Mutating an antibody Fv against a Brevundimonas DUF3768 protein

The target was the DUF3768 domain-containing protein from Brevundimonas, possibly a single domain of it.

Target sequence: MSDDRRARICALNDQLRCNHIGGRIVLTPGVVDRGQAFLLTALDAIRRFDEFNEGCDPYGERDFGAITIGSDRLFWKIDYYDQSLTSAAVDPAEETGCVRVMTVMLAAEY

Starting Fv, numbered sequentially along each chain: VH: EVQLVQSGAEVKKPGESLKISCKGSGYTFTYYFIGWVRQMPGKGLEWMGIIDPEDSDTRYSPSFQGQVTISADKSISTAYLQWSSLKASDTAMYYCARFAGRNITWGLDIWGQGTMVTVSS VL: DIQMTQSPSTLSASVGDRVTITCRASQSVISYIAWYQQRPGKAPKLLIYKAYNLQSGVPSRFSGSGSGTEFTLTISSLQPDDFATYYCQHSSILSPQVTFGQGTKVEIK

Predicted starting complex, target first:
């Protein structure tokens, strides 16, 4: 991927991850069942996540991470859908035609 | 029409080199990863590796690291698989395929027709 | 690192049967599971991506389910065109890896 396209993808992913803007946030039942305090703690940990390196982010898109809240391990993942939500977006560097969805899940729910 | 078209069947002798091709059309070639899959006669599918055609970032399955070279020429929308010295055990069908989305989590939605490589004395 | 094991290796079935094929991961995985159909002499065809999602143009008799270590492809009513070999495939984005199951051949009874 070109450096310019990668930078745009990362900026859009960070905007969703950190500011909850430019996409949708979806919670799995396990996360919902843990209650509001747990959710706010998890979202704050996701906002502060910074372990983007070759081992954890091999394509440099800043679209995935693992966090731990107490004894619970969670994953967060941003996926790039087309407008119909039925296929992948053609170009995730373009806001038009791309629906970003960040899913927050327990590792056990996967 | 979105498609991947592979080069024709090859009959080779041990020790010869070979480079087979996979040409994409009907879509923006550099937007999608290309993967290579081996299928030995009567056997299952084996992952070989992946390339991002835009920057040639290439990742190999451990079983194939050092055994083959994956490359691309984005100016002609073509990916390649090559051997410097073929072995009889390289006799197999080789497929190229495209991941449906920007990363490898979307499945392989478009497959080439396959290239049969036969290596025998 | 992750191994995918399909069961059964071969099954015999009749048109109209409900068929279930299982793919088991060697450790718990995110539901980045795809399923493919391969007819003899043909390239594989994507059926299901991300464990549950039907690829465009695939008949609705195909469905995916499962989580953790066990994922299932179901054919609700087997049709003549469904006699083929089926493969599961897992994608890991960490140290990116792709792993295929060994395949399940569905044969006419």
């Amino acid at each position: 991927m070109s450096d310019d396209r990668r930078a745009r993808i990362c900026a859009l992913n960070d905007q969703l991850r950190c500011n909850h803007i430019g996409g949708r946030i979806v919670l799995t039942p396990g996360v919902v069942d843990r209650g509001q305090a747990f959710l706010l703690t998890a979202l704050d940990a996701i906002r502060r996540f910074d372990e983007f390196n070759e081992g954890c982010d091999p394509y440099g898109e800043r679209d995935f991470g693992a966090i731990t809240i107490g004894s619970d391990r969670l994953f967060w993942k941003i996926d790039y859908y087309d407008q119909s939500l039925t296929s992948a977006a053609v170009d995730p560097a373009e806001e038009t035609g791309c629906v970003r969805v960040m899913t927050v899940m327990l590792a056990a729910e996967y | 029409e979105v498609q991947l078209v592979q080069s024709g069947a090859e009959v080779k002798k041990p020790g010869e080199s070979l480079k087979i091709s996979c040409k994409g059309s009907g879509y923006t070639f550099t937007y999608y990863f290309i993967g290579w899959v081996r299928q030995m006669p009567g056997k299952g599918l084996e992952w070989m590796g992946i390339i991002d055609p835009e920057d040639s970032d290439t990742r190999y399955s451990p079983s194939f690291q050092g055994q083959v070279t994956i490359s691309a020429d984005k100016s002609i929308s073509t990916a390649y698989l090559q051997w410097s010295s073929l072995k009889a055990s390289d006799t197999a069908m080789y497929y190229c395929a495209r991941f449906a989305g920007r990363n490898i989590t979307w499945g392989l939605d478009i497959w080439g027709q396959g290239t049969m490589v036969t290596v025998s004395s | 690192d992750i191994q995918m094991t399909q069961s059964p290796s071969t099954l015999s079935a009749s048109v109209g049967d409900r068929v279930t094929i299982t793919c088991r991961a060697s450790q718990s995985v995110i539901s980045y599971i795809a399923w493919y159909q391969q007819r003899p002499g043909k390239a594989p065809k994507l059926l299901i991506y991300k464990a549950y999602n039907l690829q465009s143009g695939v008949p609705s008799r195909f469905s995916g389910s499962g989580s953790g270590t066990e994922f299932t492809l179901t054919i609700s009513s087997l049709q003549p065109d469904d006699f083929a070999t089926y493969y599961c495939q897992h994608s890991s984005i960490l140290s990116p890896q792709v792993t295929f199951g060994q395949g399940t051949k569905v044969e006419i009874k």

Every structure and binding effect here was predicted by computation, and none was measured.

Round 1 tested heavy Phe33Tyr + light Ser28Gly + light Tyr32Phe + light Tyr49Phe. Heavy Phe33 had rested against target Tyr59, light Ser28 grazed target Ala107 and Tyr110, light Tyr32 lay against target Lys77, and light Tyr49 hydrogen-bonded to the target's Thr86 backbone. The set was predicted to diminish binding sharply, leaving no reliable pose. Removing the light Tyr49 hydroxyl may have contributed.

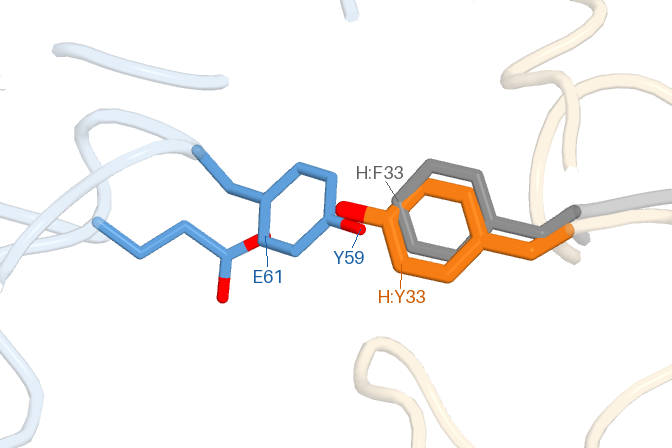
Heavy Phe33Tyr near target Tyr59 and Glu61, with the old side chain gray, the new one orange and target residues blue. Only one of the repeated predictions is pictured each time, with dashes for its possible hydrogen bonds; a bond that most other predictions lack is treated as absent in the text.

Round 2 paired heavy Arg59Ile + light Tyr32Ile. The arginine had formed a salt bridge with target Glu54 and a hydrogen bond to the Pro58 backbone, while the tyrosine touched target Lys77. Predicted binding was greatly diminished, and the Fv could not be placed with confidence. Isoleucine offers neither a charge nor a flat ring, though either loss could have been responsible.

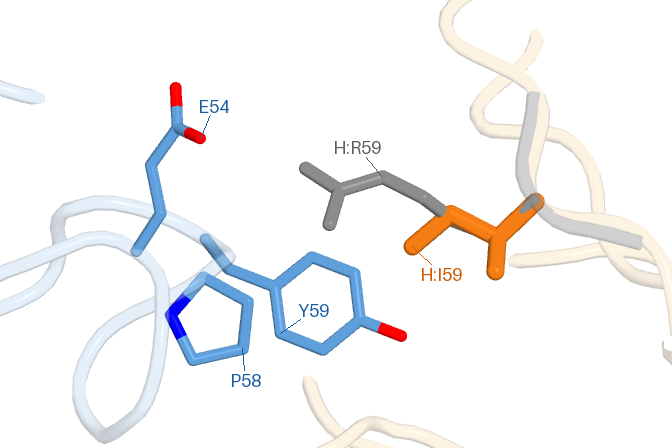
Heavy Arg59Ile with target Glu54, Pro58 and Tyr59.

In round 3, heavy Tyr31Lys + light Ser31Asn replaced a ring lying against target Arg5, Val90 and Asp91 and a serine hydrogen-bonded to target Tyr110. This was predicted to diminish binding severely. No dependable pose emerged; a lysine near target Arg5 may have been repelled.

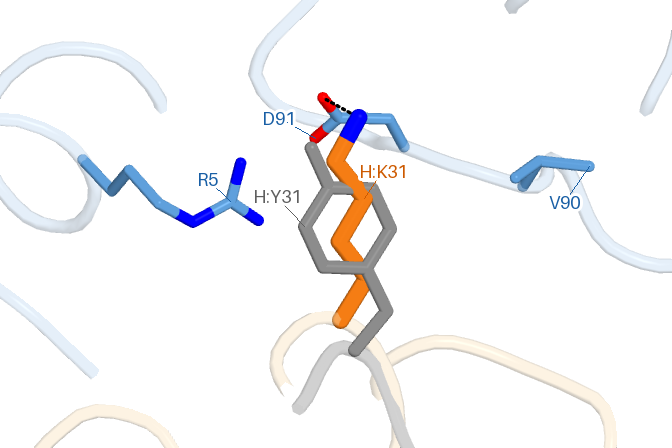
Heavy Tyr31Lys with target Arg5, Val90 and Asp91.

Round 4 tried heavy Arg59Phe + light Leu94Phe, replacing the partner of target Glu54 and Pro58 and a leucine against target Cys56 and Phe64. Predicted binding was essentially unchanged, so the starting Fv remained the template. Heavy Phe59 made no lasting contact, and light Phe94 still met target Phe64. The salt bridge was apparently dispensable in this combination.

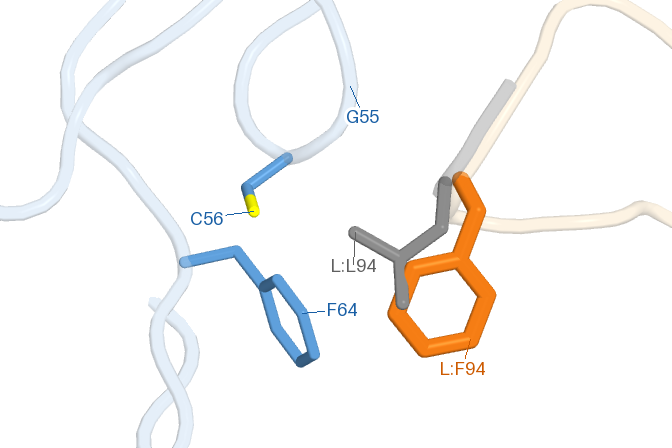
Light Leu94Phe with target Gly55, Cys56 and Phe64.

Round 5 combined heavy Glu54Asp + Ile104Val + Thr105His + Trp106Phe. In that order, the old residues had touched target Met1 and Ser2, brushed Tyr59, brushed Asp79, and covered Tyr81, Ser87 and Ala88. The combination was predicted to boost binding and became the template. Heavy His105 hydrogen-bonded to target Asp79, heavy Phe106 covered the same patch as tryptophan, and heavy Asp54 bonded to the target's Ser2 backbone. Unmutated heavy Asn103 gained backbone partners at target Ile78 and Tyr80. Better polar pairing between CDR-H3 and this strand was a plausible reason, although no mutation was isolated.

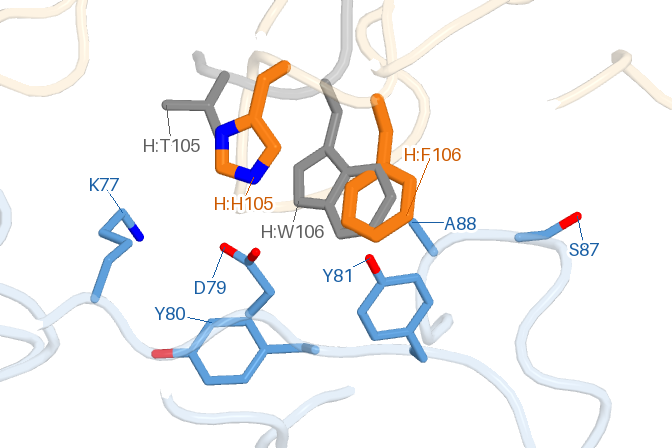
Heavy Trp106Phe + Thr105His with target Lys77, Asp79, Tyr80, Tyr81, Ser87 and Ala88.

Round 6 introduced light Ile30Leu + Gln97Ile. Ile30, in CDR-L1, had leaned on target Tyr110, and Gln97 had no lasting contact. A predicted boost in binding made this the next template. Light Leu30 reached target Met105, Glu109 and Tyr110, and light Tyr32 and Ile93 also engaged Tyr110. Leucine's different branching may have suited the target's C-terminus; light Ile97 stayed off the target, so any effect was probably indirect.

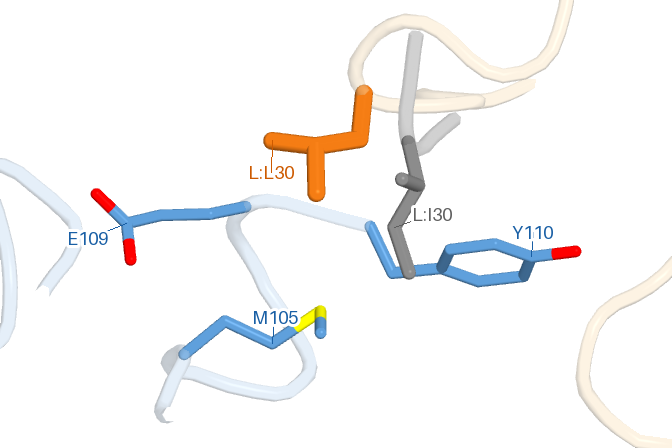
Light Ile30Leu with target Met105, Glu109 and Tyr110.

Round 7 made heavy Gly101Leu + Asn103Gly in CDR-H3. The glycine had skimmed target Ala88, and the asparagine had bonded to the backbone of target Ile78 and Tyr80. The pair was predicted to diminish binding steeply, with no credible pose. Losing the amide likely loosened the loop's hold, and leucine may have crowded it.

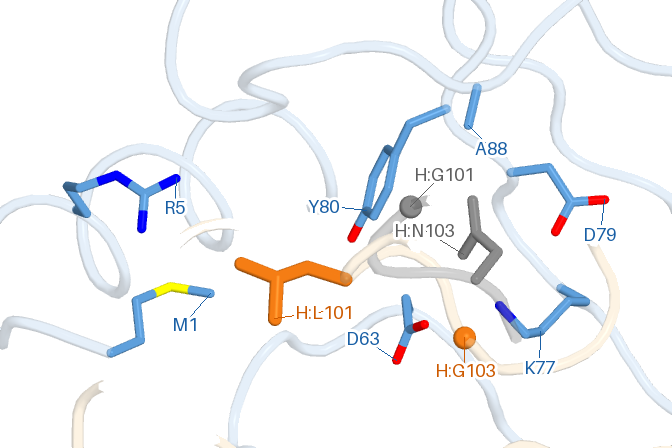
Heavy Asn103Gly + Gly101Leu, overlaid on the template pose, near target Asp79, Tyr80 and Ala88.

Round 8 enlarged CDR-L3 with light Leu94Phe + Pro96Trp. The leucine had sat against target Phe64 and Phe75, the proline against target Tyr59. Binding was predicted to be much diminished. Light Phe94 kept only target Phe64, light Trp96 met target Pro58 and Tyr59, and heavy Arg59 lost its hydrogen bond. Since Leu94Phe had been tolerated in round 4, the tryptophan was the likelier cause, though the template differed.

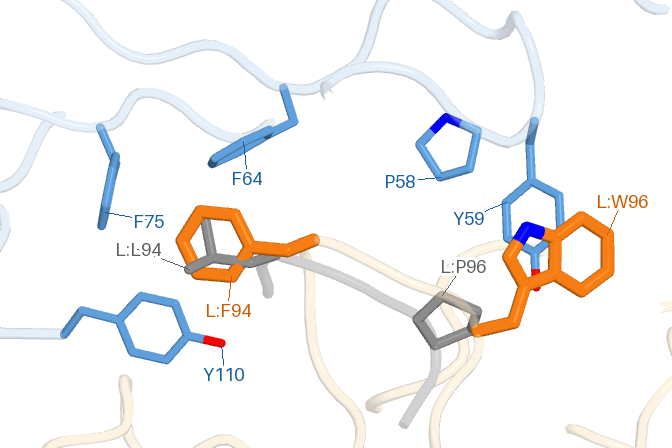
Light Leu94Phe + Pro96Trp with target Pro58, Tyr59, Phe64, Phe75 and Tyr110.

Round 9 tested heavy Ile50Ala + heavy Gly101Arg + light Ser28Trp + light Tyr49Trp. The heavy residues had grazed target Tyr59 and Ala88, while the light ones bonded to the target backbone, Ser28 at Glu109 and Tyr110 and Tyr49 at Thr86. Together they were predicted to diminish binding greatly. Heavy Arg101 paired with target Glu61 but sat near Arg6, which lost its salt bridge to heavy Asp55. Light Trp28 bonded to target Ala108 instead, and light Trp49 lay on target Tyr81 and Thr86 without a hydrogen bond. Repulsion and lost polar contacts probably outweighed the additions.

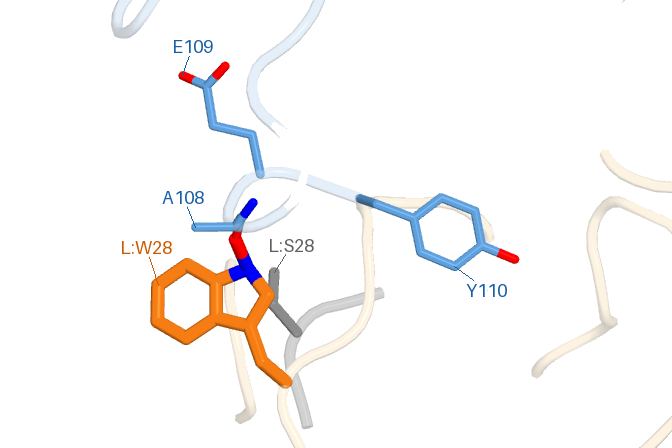
Light Ser28Trp with target Ala108, Glu109 and Tyr110.

In round 10, heavy Asp54Tyr + Ala100Val altered an aspartate bonded to the target's Met1 and Ser2 backbone and an alanine just reaching target Ala88. Predicted binding was strongly diminished. The pose shifted, putting heavy Tyr54 against target Arg73 and heavy Val100 against target Pro58 and Tyr59. The larger side chains perhaps did not fit the original arrangement.

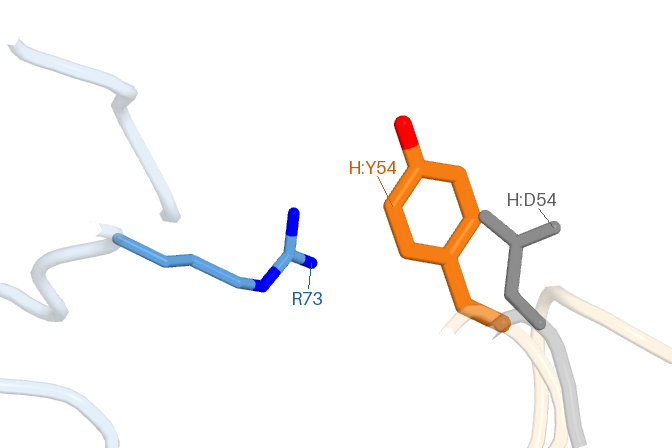
Heavy Asp54Tyr near target Arg73, with the old binder overlaid on the new pose.

Round 11 paired heavy Gly101Asp + light Ser28Thr, at the glycine beside target Ala88 and the serine bonded to target Glu109 and Tyr110. These were predicted to diminish binding drastically, and no trustworthy pose remained. Every replacement of heavy Gly101 had fared poorly, suggesting a need for its small size or flexibility, but none was tested alone.

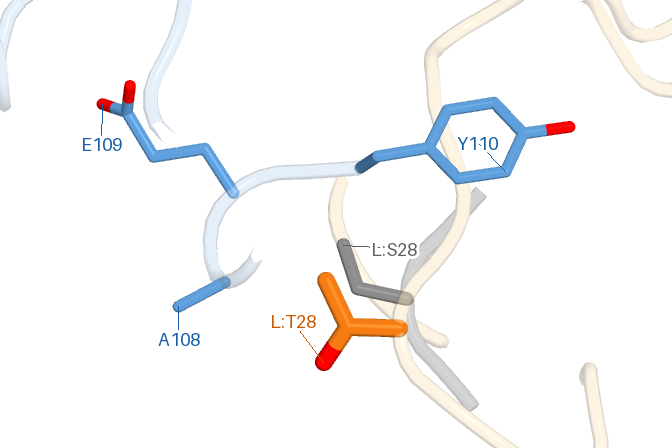
Light Ser28Thr, overlaid on the template pose, with target Ala108, Glu109 and Tyr110.

Round 12 combined heavy Phe33Trp + heavy Asp55Asn + light Ser28Gly + light Tyr32Lys. Heavy Phe33 had touched target Tyr59, heavy Asp55 had bonded to target Met1 and Arg6, and both light residues had engaged target Tyr110. The predicted result was far weaker binding, without a settled pose. Neutral asparagine could not preserve the salt bridge to target Arg6, one of several possible causes.

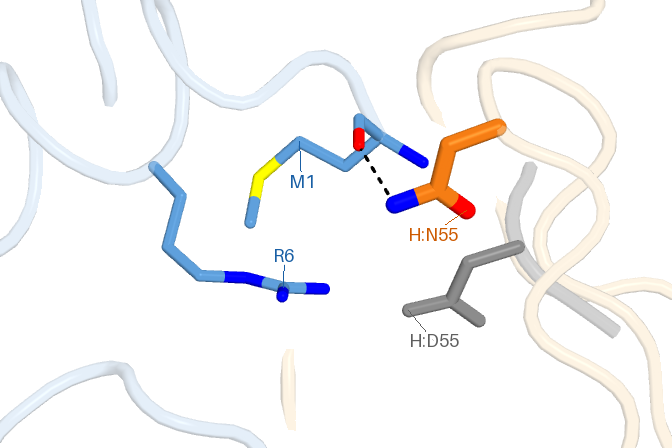
Heavy Asp55Asn with target Met1 and Arg6.

Round 13 brought heavy Phe33Glu + Asp57Ile + Arg102Lys + Phe106Asn. Phe33 and Asp57 had flanked target Tyr59, Arg102 had paired with target Glu61 while lying along Tyr80 and Pro92, and Phe106 had covered target Tyr81, Ser87 and Ala88. This was predicted to diminish binding substantially. In a different pose, heavy Lys102 lay near the like-charged target Arg73 and heavy Asn106 moved to target Tyr59, suggesting that CDR-H3 had lost its anchors.

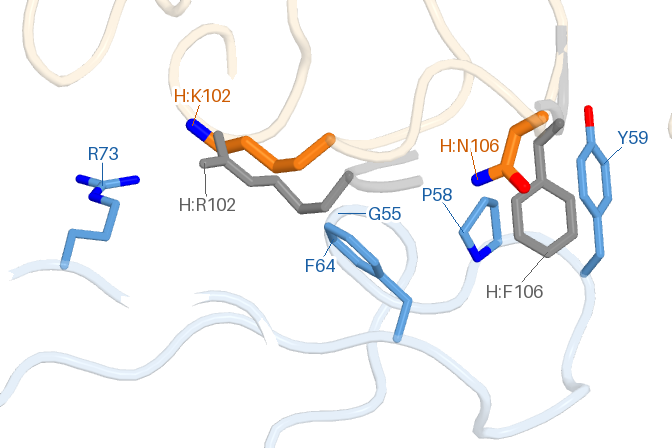
Heavy Arg102Lys + Phe106Asn near target Gly55, Tyr59, Phe64 and Arg73, with the old binder overlaid on the new pose.

Round 14 tried light Tyr32Phe + Ile93Pro. Both old residues had touched target Tyr110, and the isoleucine also met target Phe64, Lys77 and Met105. The pair was predicted to boost binding and was carried forward as the template. Light Phe32 and Pro93 lay against target Lys77, with the proline retaining Phe64. Heavy Asp52 gained a salt bridge to target Arg6, while CDR-H2 lost bonds to target Met1 and Ser2. Proline may have stiffened CDR-L3, but the contacts gave no clear explanation. Tyr32Phe had also appeared in round 1, so it was not harmful in every setting.

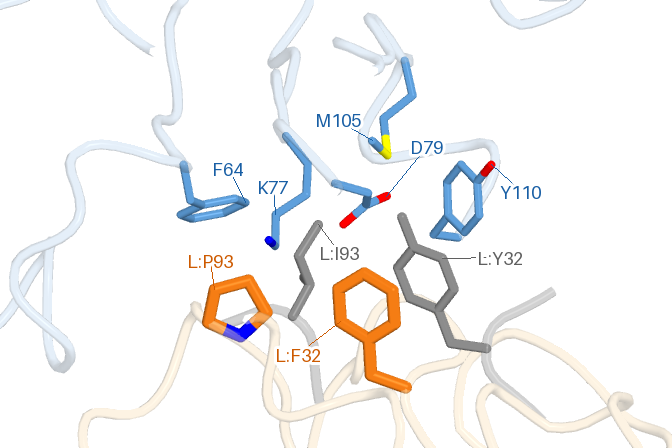
Light Ile93Pro + Tyr32Phe with target Phe64, Lys77, Asp79, Met105 and Tyr110.

Round 15 tested heavy Phe33Lys + heavy Asp54Tyr + light Leu94Phe + light Pro96Tyr. Heavy Phe33 and light Pro96 had skirted target Tyr59, heavy Asp54 had touched target Arg5, and light Leu94 had met target Phe64 and Phe75. Binding was predicted to diminish sharply, and placement became uncertain. As in rounds 8 and 10, rings at light 96 or heavy 54 may have been too bulky.

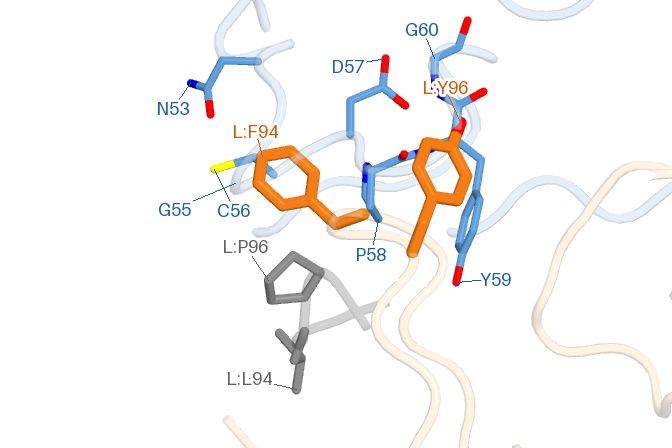
Light Leu94Phe + Pro96Tyr, overlaid on the template pose, beside target Asn53 and Gly55 through Gly60.

In round 16, heavy Tyr31Asp + Phe106His changed the rings covering target Arg5, Val90 and Asp91 and target Tyr81, Ser87 and Ala88. Predicted binding diminished greatly, with no convincing pose. Aspartate may have repelled target Asp91, and histidine offered a smaller, more polar surface.

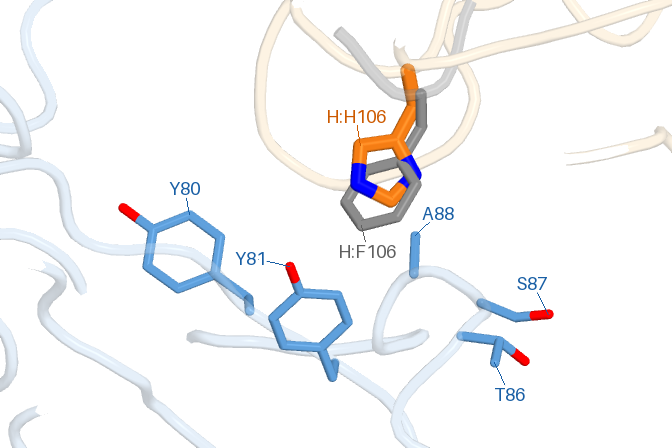
Heavy Phe106His, overlaid on the template pose, with target Tyr80, Tyr81 and Thr86 through Ala88.

Round 17 made heavy Arg59Asn + light Pro93Asn. The arginine had bonded to the target's Pro58 backbone, and the proline had rested against target Phe64 and Lys77. The pair was predicted to diminish binding by a wide margin. Heavy Asn59 only grazed target Pro58. Light Asn93 bonded to target Lys77 and Tyr110, but light Ser28, Leu30 and Leu94 lost hold of target Tyr110, Phe64 and Phe75, respectively. The new hydrogen bonds apparently did not repay the lost contacts.

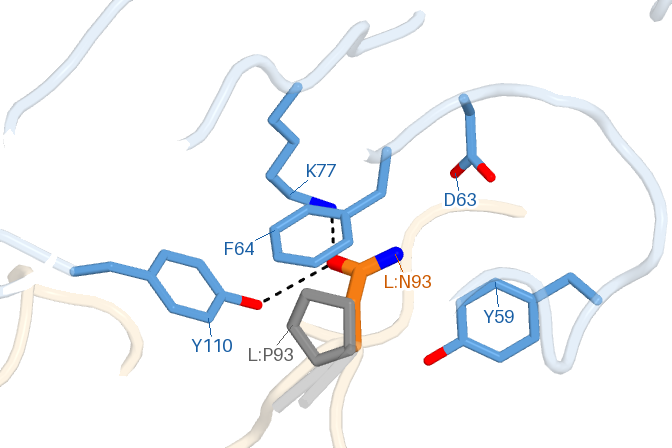
Light Pro93Asn with target Tyr59, Asp63, Phe64, Lys77 and Tyr110.

Round 18 restored starting residues through heavy Asp54Glu + heavy Phe106Trp + light Leu30Ile + light Pro93Ile. Heavy Asp54 had touched target Arg5, heavy Phe106 the target's Tyr81 patch, and both light residues target Phe64. The reversions were predicted to diminish binding severely and gave no reliable pose. The starting Fv had accommodated these same residues, so their fit probably depended on the other mutations.

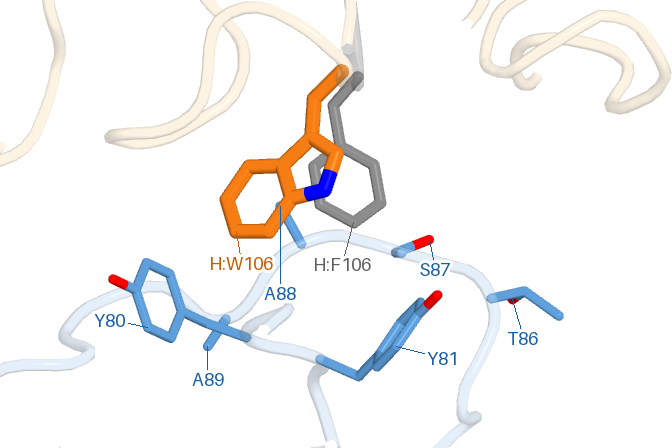
Heavy Phe106Trp, overlaid on the template pose, with target Tyr80, Tyr81 and Thr86 through Ala89.

The round 14 template was the best overall, with a confidently modelled interface and predicted binding far above the start. It carried heavy Glu54Asp + Ile104Val + Thr105His + Trp106Phe and light Ile30Leu + Tyr32Phe + Ile93Pro + Gln97Ile.

Final Fv: VH: EVQLVQSGAEVKKPGESLKISCKGSGYTFTYYFIGWVRQMPGKGLEWMGIIDPDDSDTRYSPSFQGQVTISADKSISTAYLQWSSLKASDTAMYYCARFAGRNVHFGLDIWGQGTMVTVSS VL: DIQMTQSPSTLSASVGDRVTITCRASQSVLSFIAWYQQRPGKAPKLLIYKAYNLQSGVPSRFSGSGSGTEFTLTISSLQPDDFATYYCQHSSPLSPIVTFGQGTKVEIK

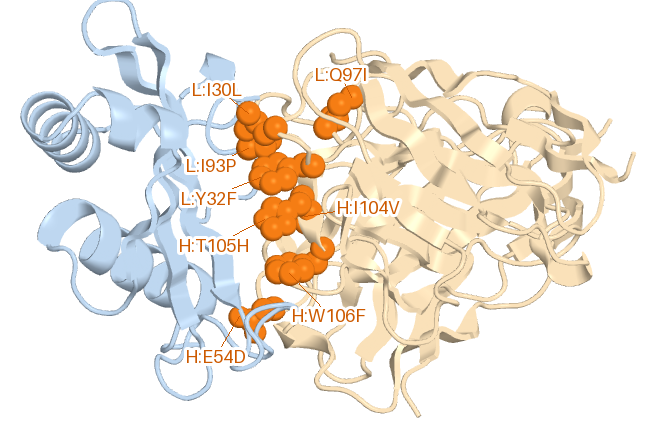
The final complex, with the target pale blue, the binder pale orange and side chains that differ from the start as orange spheres.

The predictions favored polar partners for the target's Ile78 to Tyr80 strand, with heavy Asn103 bonding to its backbone and heavy His105 to Asp79. They favored acidic heavy 52, 55 and 57 around target Arg6, heavy Arg102 against target Glu61, and aromatic rings at heavy 31 and 106 over target Val90 and Tyr81. Target Phe64, Phe75, Tyr110 and the Lys77 side chain suited nonpolar light Leu30, Phe32, Pro93 and Leu94, with hydroxyls at light 28 and 49 bonding to the target backbone.

Although mutations were always tested in groups, the predictions argued against replacing heavy Gly101 or Phe33, putting a charge at heavy 31 or a polar residue at heavy 106, adding bulky rings at heavy 54 or light 96, and trading the packing around target Phe64 for extra hydrogen bonds.